The surface this binder covers is a patch of strands, loops and helix on an RNA 2',3'-cyclic phosphodiesterase from an unclassified Candidatus Peregrinibacteria bacterium. Aromatic and aliphatic side chains lie there alongside charged ones and an exposed stretch of backbone. The binder is a 65-residue miniprotein. All structures and binding effects described here are computed, and none has been measured.

The target sequence, which may be one domain of the enzyme, is: MRIFIAVPIPEDIQEYIFQLQKQIPSKGVFPNDHLHLTLQFLGDEIPEDKLADIKVAIKKTFEQSMPDKNLMFQLRTINTFKNRFGQIRVIWIGLKISKLLLDLQKELEKNLELVGFKNEKVFLPHVTLARVKIPRTTQLEEALKKIPVEEKVFEINEIHLIQSLLKPDGAKYKVLEKYMWEEEK

The binder starts as: MDYEYDDFSYLEAVINIAKQNGSPEFLEAVFEKYKDLDELFNKLLRKGVITKSEYEYFKRKFKLR

Predicted complex (target, then binder):
Amino acid sequence: MRIFIAVPIPEDIQEYIFQLQKQIPSKGVFPNDHLHLTLQFLGDEIPEDKLADIKVAIKKTFEQSMPDKNLMFQLRTINTFKNRFGQIRVIWIGLKISKLLLDLQKELEKNLELVGFKNEKVFLPHVTLARVKIPRTTQLEEALKKIPVEEKVFEINEIHLIQSLLKPDGAKYKVLEKYMWEEEK
Amino acid sequence: MDYEYDDFSYLEAVINIAKQNGSPEFLEAVFEKYKDLDELFNKLLRKGVITKSEYEYFKRKFKLR
């Protein structure tokens, strides 16, 4: 199983991001239609019998963190990941995050490591907008700099355990479990 | 799933987001993943990810020589 843990994006913010995607030059650019903030990618070939351990680690994280406030986010700038030749491969939008989310992600990472899932990547709070498959990206980079982003603020009170399924007509996503909480008054 | 990007490009993004967030805790979390901060800062400077000014700042902040 290909599995990751993510924060879902509210519908109004998704609609705004879809409008940003339309401003990206389309040649060689493949927009993502499933918008999320990945907290940790667990792997491409996870045995199904490991799923219980993953769920226990997530539940333990919530018991230790006991979140009593919504997670706060703010949209930042459009950015890129480049290959070693300087070619753009991924277009993404950065997020400002609350300390609560940073602490939650740290605890999640520790508890997942205890059950055999070490995260080799530093946490980068972002939403992937598109993948890029063209050899020259100078014009794309200049166009991306011109796209204005409103720094919308939003709140989330849930995280999802998600399976990614590669199908002939594109990737499909299945929510395996949701972890939700209520903000205390 | 044919997207390939350089690990250094990812690290560059992480550092830039840490600067934009202005959060000491986020920046600390970034550097906690690395065992040799002096080697890291030297690499960031050599690759042009940070300025010499920023390099000197980070060396002082983390008490490096």
């Amino acid at each position: 199983m290909r599995i990751f843990i993510a924060v879902p994006i509210p519908e109004d913010i998704q609609e705004y991001i879809f409008q940003l995607q339309k401003q990206i030059p389309s040649k060689g650019v493949f927009p993502n239609d499933h918008l999320h903030l990945t907290l940790q990618f667990l792997g491409d070939e996870i045995p199904e019998d490991k799923l219980a351990d993953i769920k226990v680690a997530i539940k333990k994280t919530f018991e230790q963190s006991m979140p009593d406030k919504n997670l706060m986010f703010q949209l930042r700038t459009i950015n890129t990941f480049k290959n070693r030749f300087g070619q753009i491969r991924v277009i993404w939008i950065g997020l400002k995050i609350s300390k609560l989310l940073l602490d939650l992600q740290k605890e999640l990472e520790k508890n997942l490591e205890l059950v055999g899932f070490k995260n080799e990547k530093v946490f980068l709070p972002h939403v992937t907008l598109a993948r890029v498959k063209i050899p020259r990206t100078t014009q794309l980079e200049e166009a991306l700099k011109k796209i204005p982003v409103e720094e919308k603020v939003f709140e989330i009170n849930e995280i999802h355990l998600i399976q990614s399924l590669l199908k002939p007509d594109g990737a499909k996503y299945k929510v395996l479990e949701k972890y939700m909480w209520e903000e205390e008054k | 799933m044919d997207y390939e990007y350089d690990d250094f490009s990812y690290l560059e993004a992480v550092i830039n987001i840490a600067k934009q967030n202005g959060s000491p805790e986020f920046l600390e979390a970034v550097f906690e993943k690395y065992k040799d901060l002096d080697e890291l800062f030297n690499k960031l400077l050599r690759k042009g990810v940070i300025t010499k000014s920023e390099y000197e700042y980070f060396k002082r902040k983390f008490k490096l020589r």

In the starting model, the binder's first helix lays Y10, A13, V14 and I17 over a patch formed by the target's F81, W92, V122, L124 and P125. Its second helix contributes F26, V30 and K33, and its N-terminal loop reaches toward the target's K82 and V90. Each step makes one or more swaps in the baseline, meaning the best design so far, and is compared with it.

The first step is K33L, in the second helix, and predicted affinity is lower. The binder's lysine forms a salt bridge with the target's E109, hydrogen bonds to the backbone of N119 and rests against V122. Leucine keeps a hydrocarbon side chain but has no charged tip for either polar interaction, which is a likely reason for the loss. The variant's placement on the target is too uncertain to say what leucine actually touches. The baseline keeps K33.

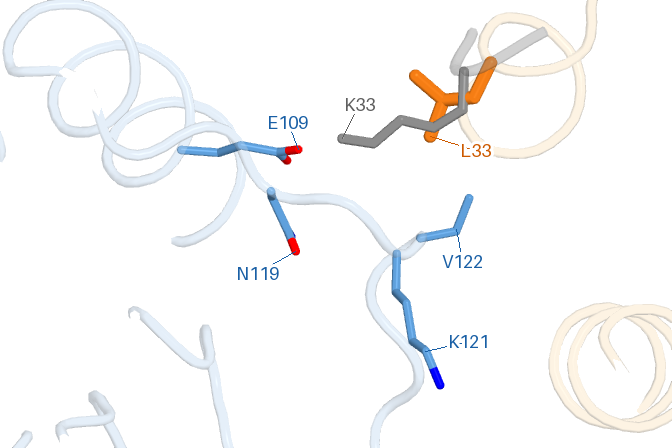
K33L beside the target's E109, N119, K121 and V122, with the old side chain in gray, the new one in orange and target residues in blue. Dashes in these pictures mark polar contacts in a single prediction; the description keeps to bonds found in a majority of the models.

Next, M1T is predicted to be harmless, leaving the design about where it was. The methionine at the tip of the binder's N-terminal loop only grazes the target's R2, and threonine finds no lasting partner. There is little interaction here to lose, and the swap is not carried forward.

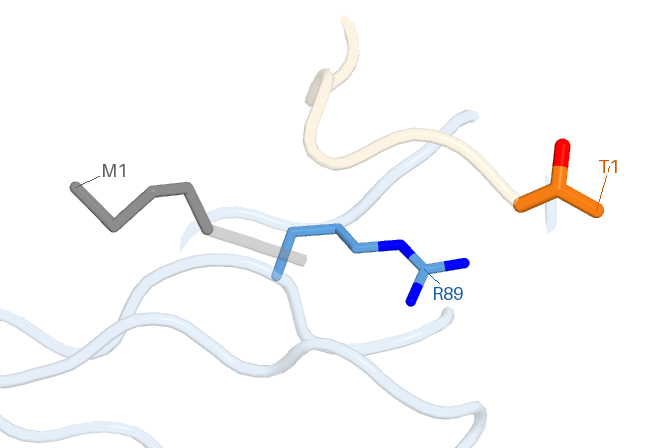
M1T with the target's R89, the old binder laid onto the new pose.

Step three combines Y10W+V14A+F26Y, and the modelled interface improves greatly. In the first helix, tryptophan keeps the tyrosine's contacts with the target's F81, K121 and L124, as well as the hydrogen bond to the V122 backbone, and its larger ring system also reaches H126. One turn along, alanine only brushes the target's V122 and L124, where valine sat firmly. In the second helix, Y26 still lies against the target's L102 and P125, but now also meets F123 and hydrogen bonds to its backbone, something a phenylalanine side chain cannot do.

Elsewhere, the binder's A13 gains the target's L124 and its Q20 engages R76, while its Y5 and S9 lose some packing. One plausible reading is that the small alanine makes room for the big tryptophan while the new hydroxyl secures the second helix. The swaps arrive together, though, so none can claim the gain alone. All three enter the baseline.

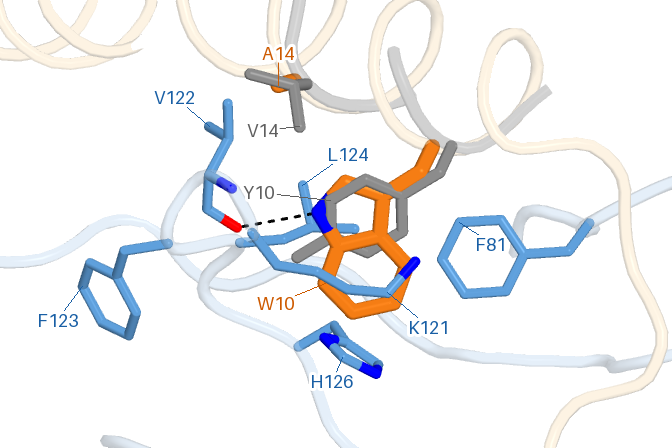
Y10W and V14A among the target's F81, K121, V122, F123, L124 and H126.

With E4K, predicted affinity is essentially unchanged. The glutamate in the binder's N-terminal loop forms a salt bridge with the target's R89, whereas lysine makes no consistent contact. A bridge between the binder's E32 and the target's K106 disappears too. Exposed charge pairs compete with water and often add little, which may be why reversing the charge costs nothing evident. E4 stays.

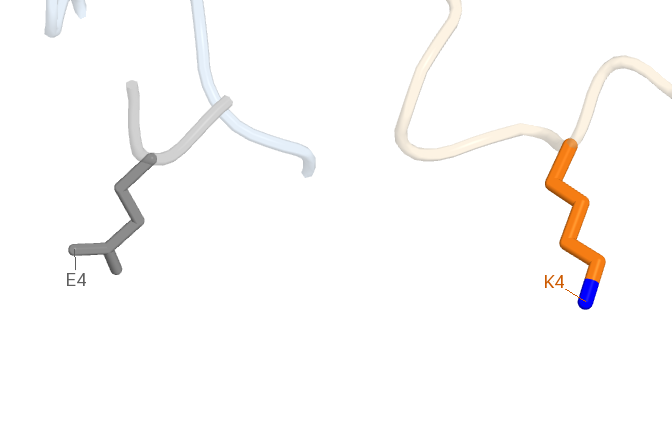
E4K with the old binder laid onto the new pose and no target residue near enough to draw.

Step five, K33N, is predicted to be very harmful. Asparagine is polar, but it is neutral and much shorter than lysine, so it cannot replace the salt bridge to the target's E109 and would struggle to span both N119 and V122. Again the model cannot place the binder reliably, so the new contacts are unknown. Taken with the leucine variant, this suggests that the site calls for length and positive charge together. The baseline is unchanged.

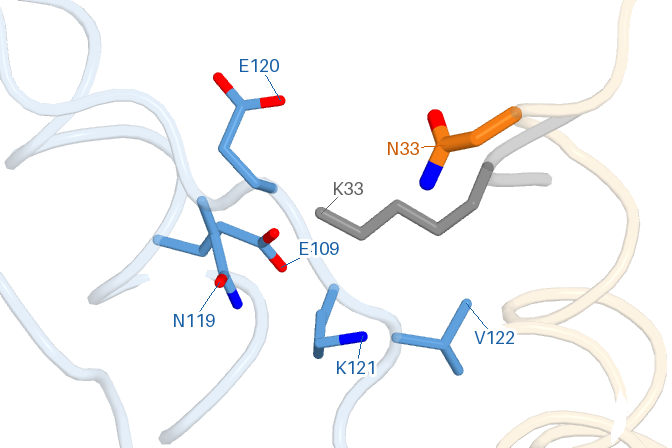
K33N near the target's E109, N119, E120, K121 and V122.

Q20I, in the first helix, makes the modelled interface deteriorate sharply. With glutamine, this position lies against the target's R76 and makes a backbone hydrogen bond with it, plus a hydrogen bond to T77. Isoleucine keeps only the nonpolar contact with R76, and the binder's neighboring N21 loses its own hydrogen bond to that arginine. A branched, greasy side chain seems to disrupt a small polar network along this target strand. Q20 is retained.

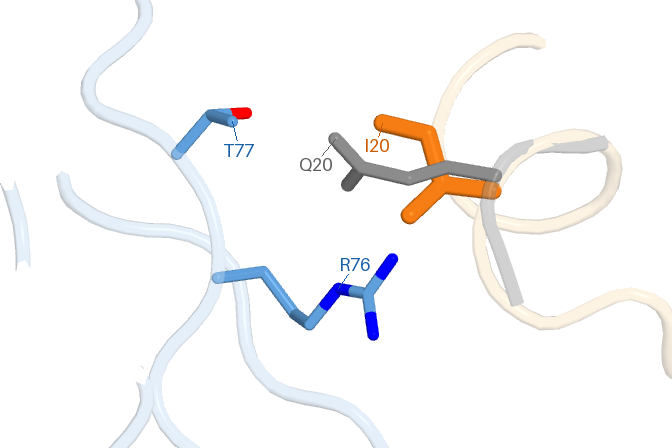
Q20I next to the target's R76 and T77.

Step seven tries E4T, and predicted affinity holds about level. The salt bridge to the target's R89 goes, threonine merely skims K121, and the binder's Y3 lets go of the target's T128 and R131. As with lysine at this position, the loop sheds contacts at no apparent cost, so it probably carries little of the interface. The swap is set aside.

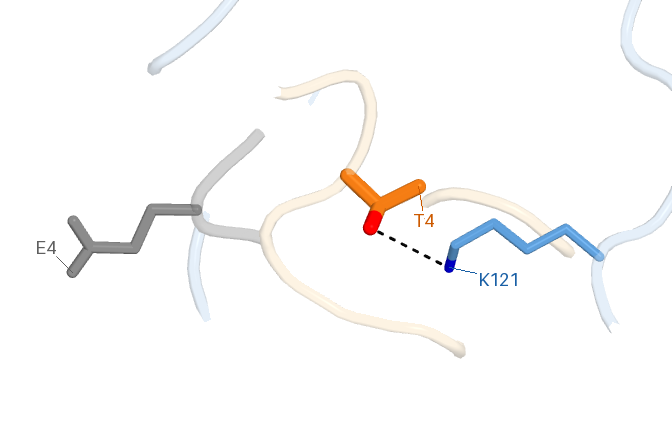
E4T near the target's K121, the old binder laid onto the new pose.

For E4D+W10Y+Q20E, predicted affinity is much lower. Aspartate preserves the salt bridge with the target's R89. Tyrosine at position 10 keeps the hydrogen bond to the target's V122 backbone and most of the packing, but no longer reaches H126. Glutamate at 20 trades the glutamine's hydrogen bonds for a salt bridge with the target's R76, and the binder's N21 loses its bonds to R76 and the L95 backbone. Since position 4 has tolerated bigger changes, the smaller ring and the disturbed polar network are the likelier causes, though this step cannot separate them. None of the swaps is kept.

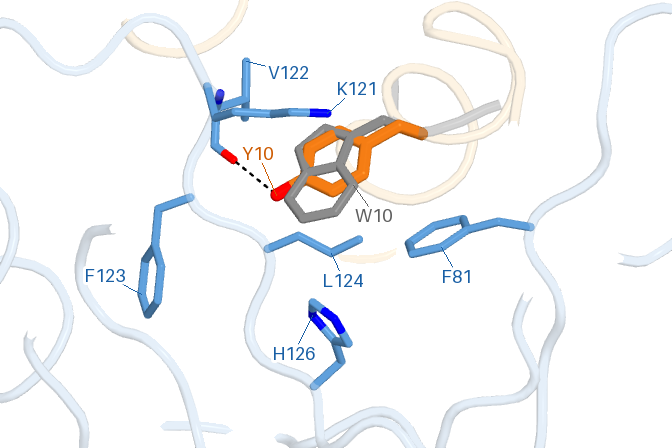
W10Y among the target's F81, K121, V122, F123, L124 and H126.

Step nine is Y26H, and the modelled interface improves. Like tyrosine, histidine sits against the target's L102 and P125 and hydrogen bonds to the F123 backbone, although it gives up the packing against F123. In the first helix, the binder's L11 now meets the target's V122, and A14 settles against L124. Meanwhile the binder's Y5, D6 and S9 lose hydrogen bonds to the target's K121 and K82. The shorter ring may let the helices seat better on the hydrophobic patch, which would outweigh the losses around the N-terminus. H26 joins the baseline.

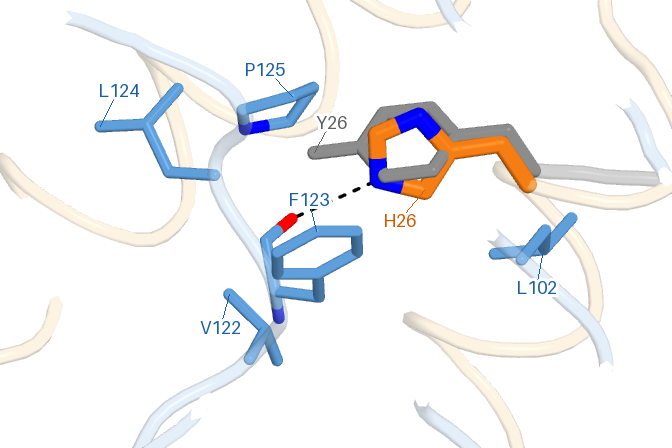
Y26H against the target's L102, V122, F123, L124 and P125.

N21M follows, in the first helix, and is predicted to be strongly harmful. The asparagine hydrogen bonds to the target's R76 and to the backbone of L95 while resting against K96. Methionine touches K96 and extends to I97, but makes neither bond. The effect spreads, as the binder's H26 loses its bond to the target's F123 backbone and L11 leaves V122. A few contacts form elsewhere, but added nonpolar surface appears to be a poor substitute for the amide. The baseline keeps N21.

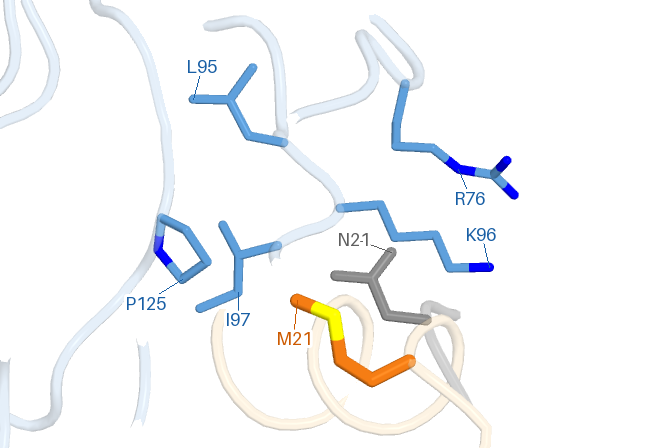
N21M with the target's R76, L95, K96, I97 and P125.

In step eleven, V30I gives higher predicted affinity. Valine and isoleucine both lie against the target's V122 from the second helix, and no new partner appears, so the contacts alone do not explain the gain. Isoleucine's extra carbon may simply fill the space beside V122 more snugly. I30 is carried forward.

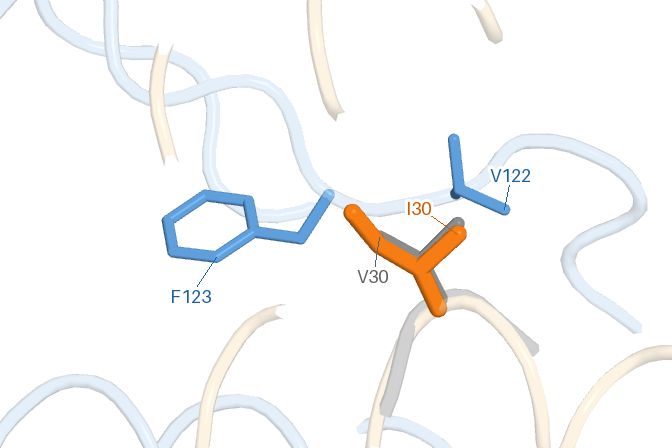
V30I beside the target's V122 and F123.

Under Q20E+N21L+H26Y, the modelled interface deteriorates badly. Q20, which in this baseline only brushes the target's R76 and T77, gives way to a glutamate that forms a salt bridge with R76. Leucine at 21 loses the hydrogen bonds to the target's R76 and L95 and hardly reaches K96. Tyrosine at 26 keeps the bond to the target's F123 backbone but loses P125. The binder's N-terminal loop regains some contacts, while its L11 and A13 slip off the target's V122 and F81. The blame cannot be divided, but the new salt bridge does not rescue the combination, and it is dropped.

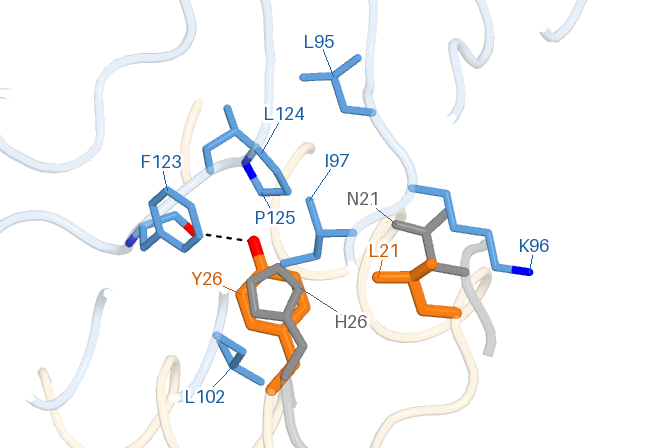
H26Y and N21L with the target's L95, K96, I97, L102, F123, L124 and P125.

Step thirteen, S9E, is predicted to be harmless but no help. Serine, early in the first helix, makes only glancing contact with the target's F81 and K82. Glutamate lies against F81 and hydrogen bonds to the K82 backbone. The added contacts bring no clear benefit, perhaps because drawing a charged group away from water offsets them. S9 remains.

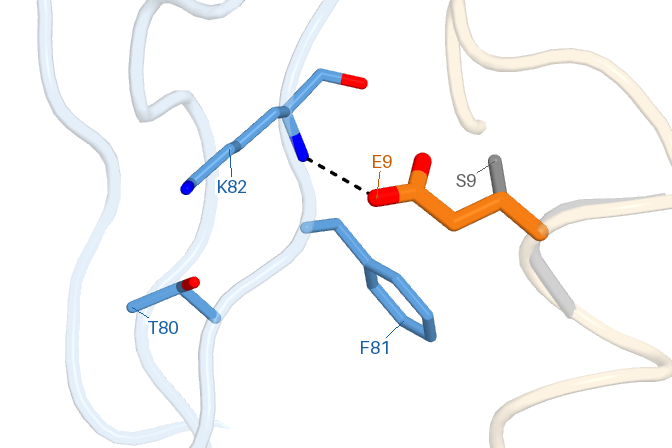
S9E by the target's T80, F81 and K82.

Predicted affinity is far lower with E4D+N21L+H26Y. Aspartate forms a salt bridge with the target's R89, which E4 no longer holds in this baseline. Leucine again forfeits the asparagine's hydrogen bonds, just grazing the target's K96 and I97, and tyrosine again keeps the F123 backbone bond while losing P125. The binder's loop gains contacts as its L11, A13 and A14 lose some of theirs. This echoes step twelve with Q20 intact, pointing toward the two swaps the steps share. The baseline stands.

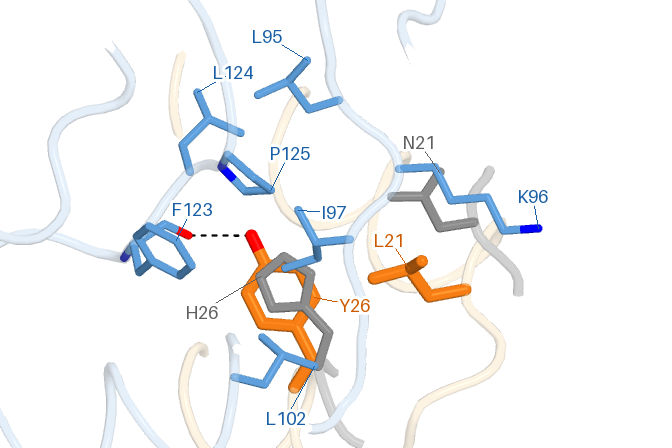
H26Y and N21L near the target's L95, K96, I97, L102, F123, L124 and P125.

Step fifteen makes N21L by itself, and the modelled interface deteriorates steeply. Leucine still rests against the target's K96, but the hydrogen bonds to R76 and the L95 backbone are gone, with no other change in contacts. This swap is therefore enough to cause a large loss and could account for much of the decline in the combinations that contain it. Leucine is close to asparagine in shape, and methionine fares poorly too, so the polar amide is most likely what matters. N21 stays.

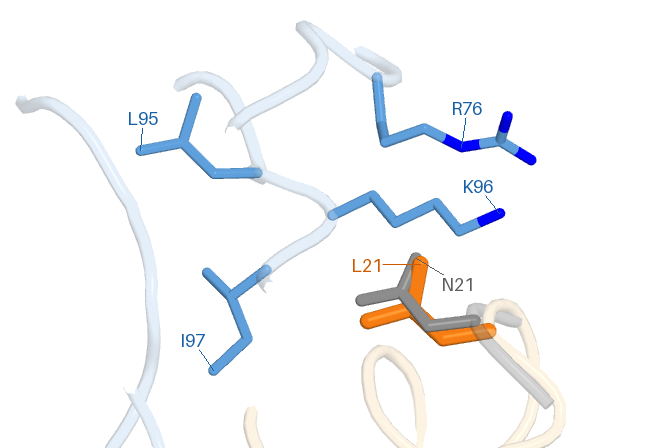
N21L with the target's R76, L95, K96 and I97.

K63G leaves predicted affinity about the same. The position lies in the binder's C-terminal loop, where neither lysine nor glycine keeps up any contact with the target. The swap is not adopted.

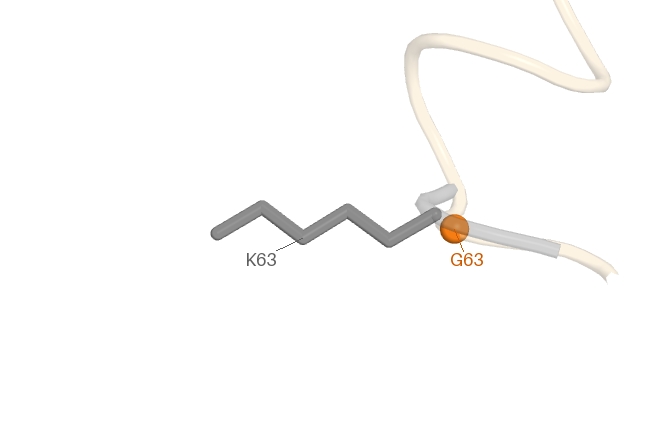
K63G, with no target residue close enough to be drawn.

The best design overall is the baseline reached in step eleven, which differs from the start by Y10W+V14A+F26H+V30I. Its interface is modelled with confidence, and its predicted affinity is much higher than that of the starting design.

Its sequence is: MDYEYDDFSWLEAAINIAKQNGSPEHLEAIFEKYKDLDELFNKLLRKGVITKSEYEYFKRKFKLR

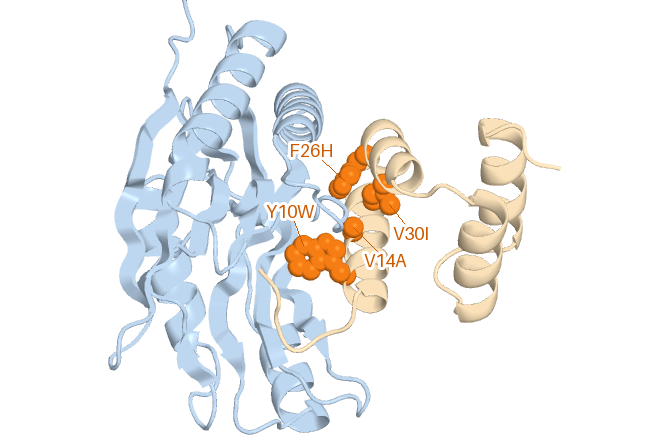
The whole final complex, with the target in pale blue, the binder in pale orange and the side chains that differ from the start as orange spheres.

For this target, the predictions favor a closely fitted hydrophobic center held by well-placed polar side chains. At binder position 10 they favor a large aromatic that can also donate a hydrogen bond, with tryptophan reaching from the target's F81 to H126 and bonding to the V122 backbone. It comes with alanine at 14, although neither swap is tested alone. The binder's L11, A13 and I17 complete the cover over the target's V122, W92, L124 and P125. Position 26 does best with a compact ring that bonds to the target's F123 backbone, histidine ahead of tyrosine, and position 30 prefers isoleucine to valine against V122.

Around that center, the predictions favor asparagine at binder position 21 for the target's R76 and L95 backbone, glutamine beside it at 20, and lysine at 33 for the target's E109 and N119 backbone. They argue against the hydrophobic replacements tried at these three positions, and against a short neutral side chain at 33. Glutamate at 20 has no support, though it appears only in combinations. Binder positions 1, 4, 9 and 63 tolerate the swaps tried, and extra contacts from the N-terminal loop are not worth pursuing at the expense of the two helices.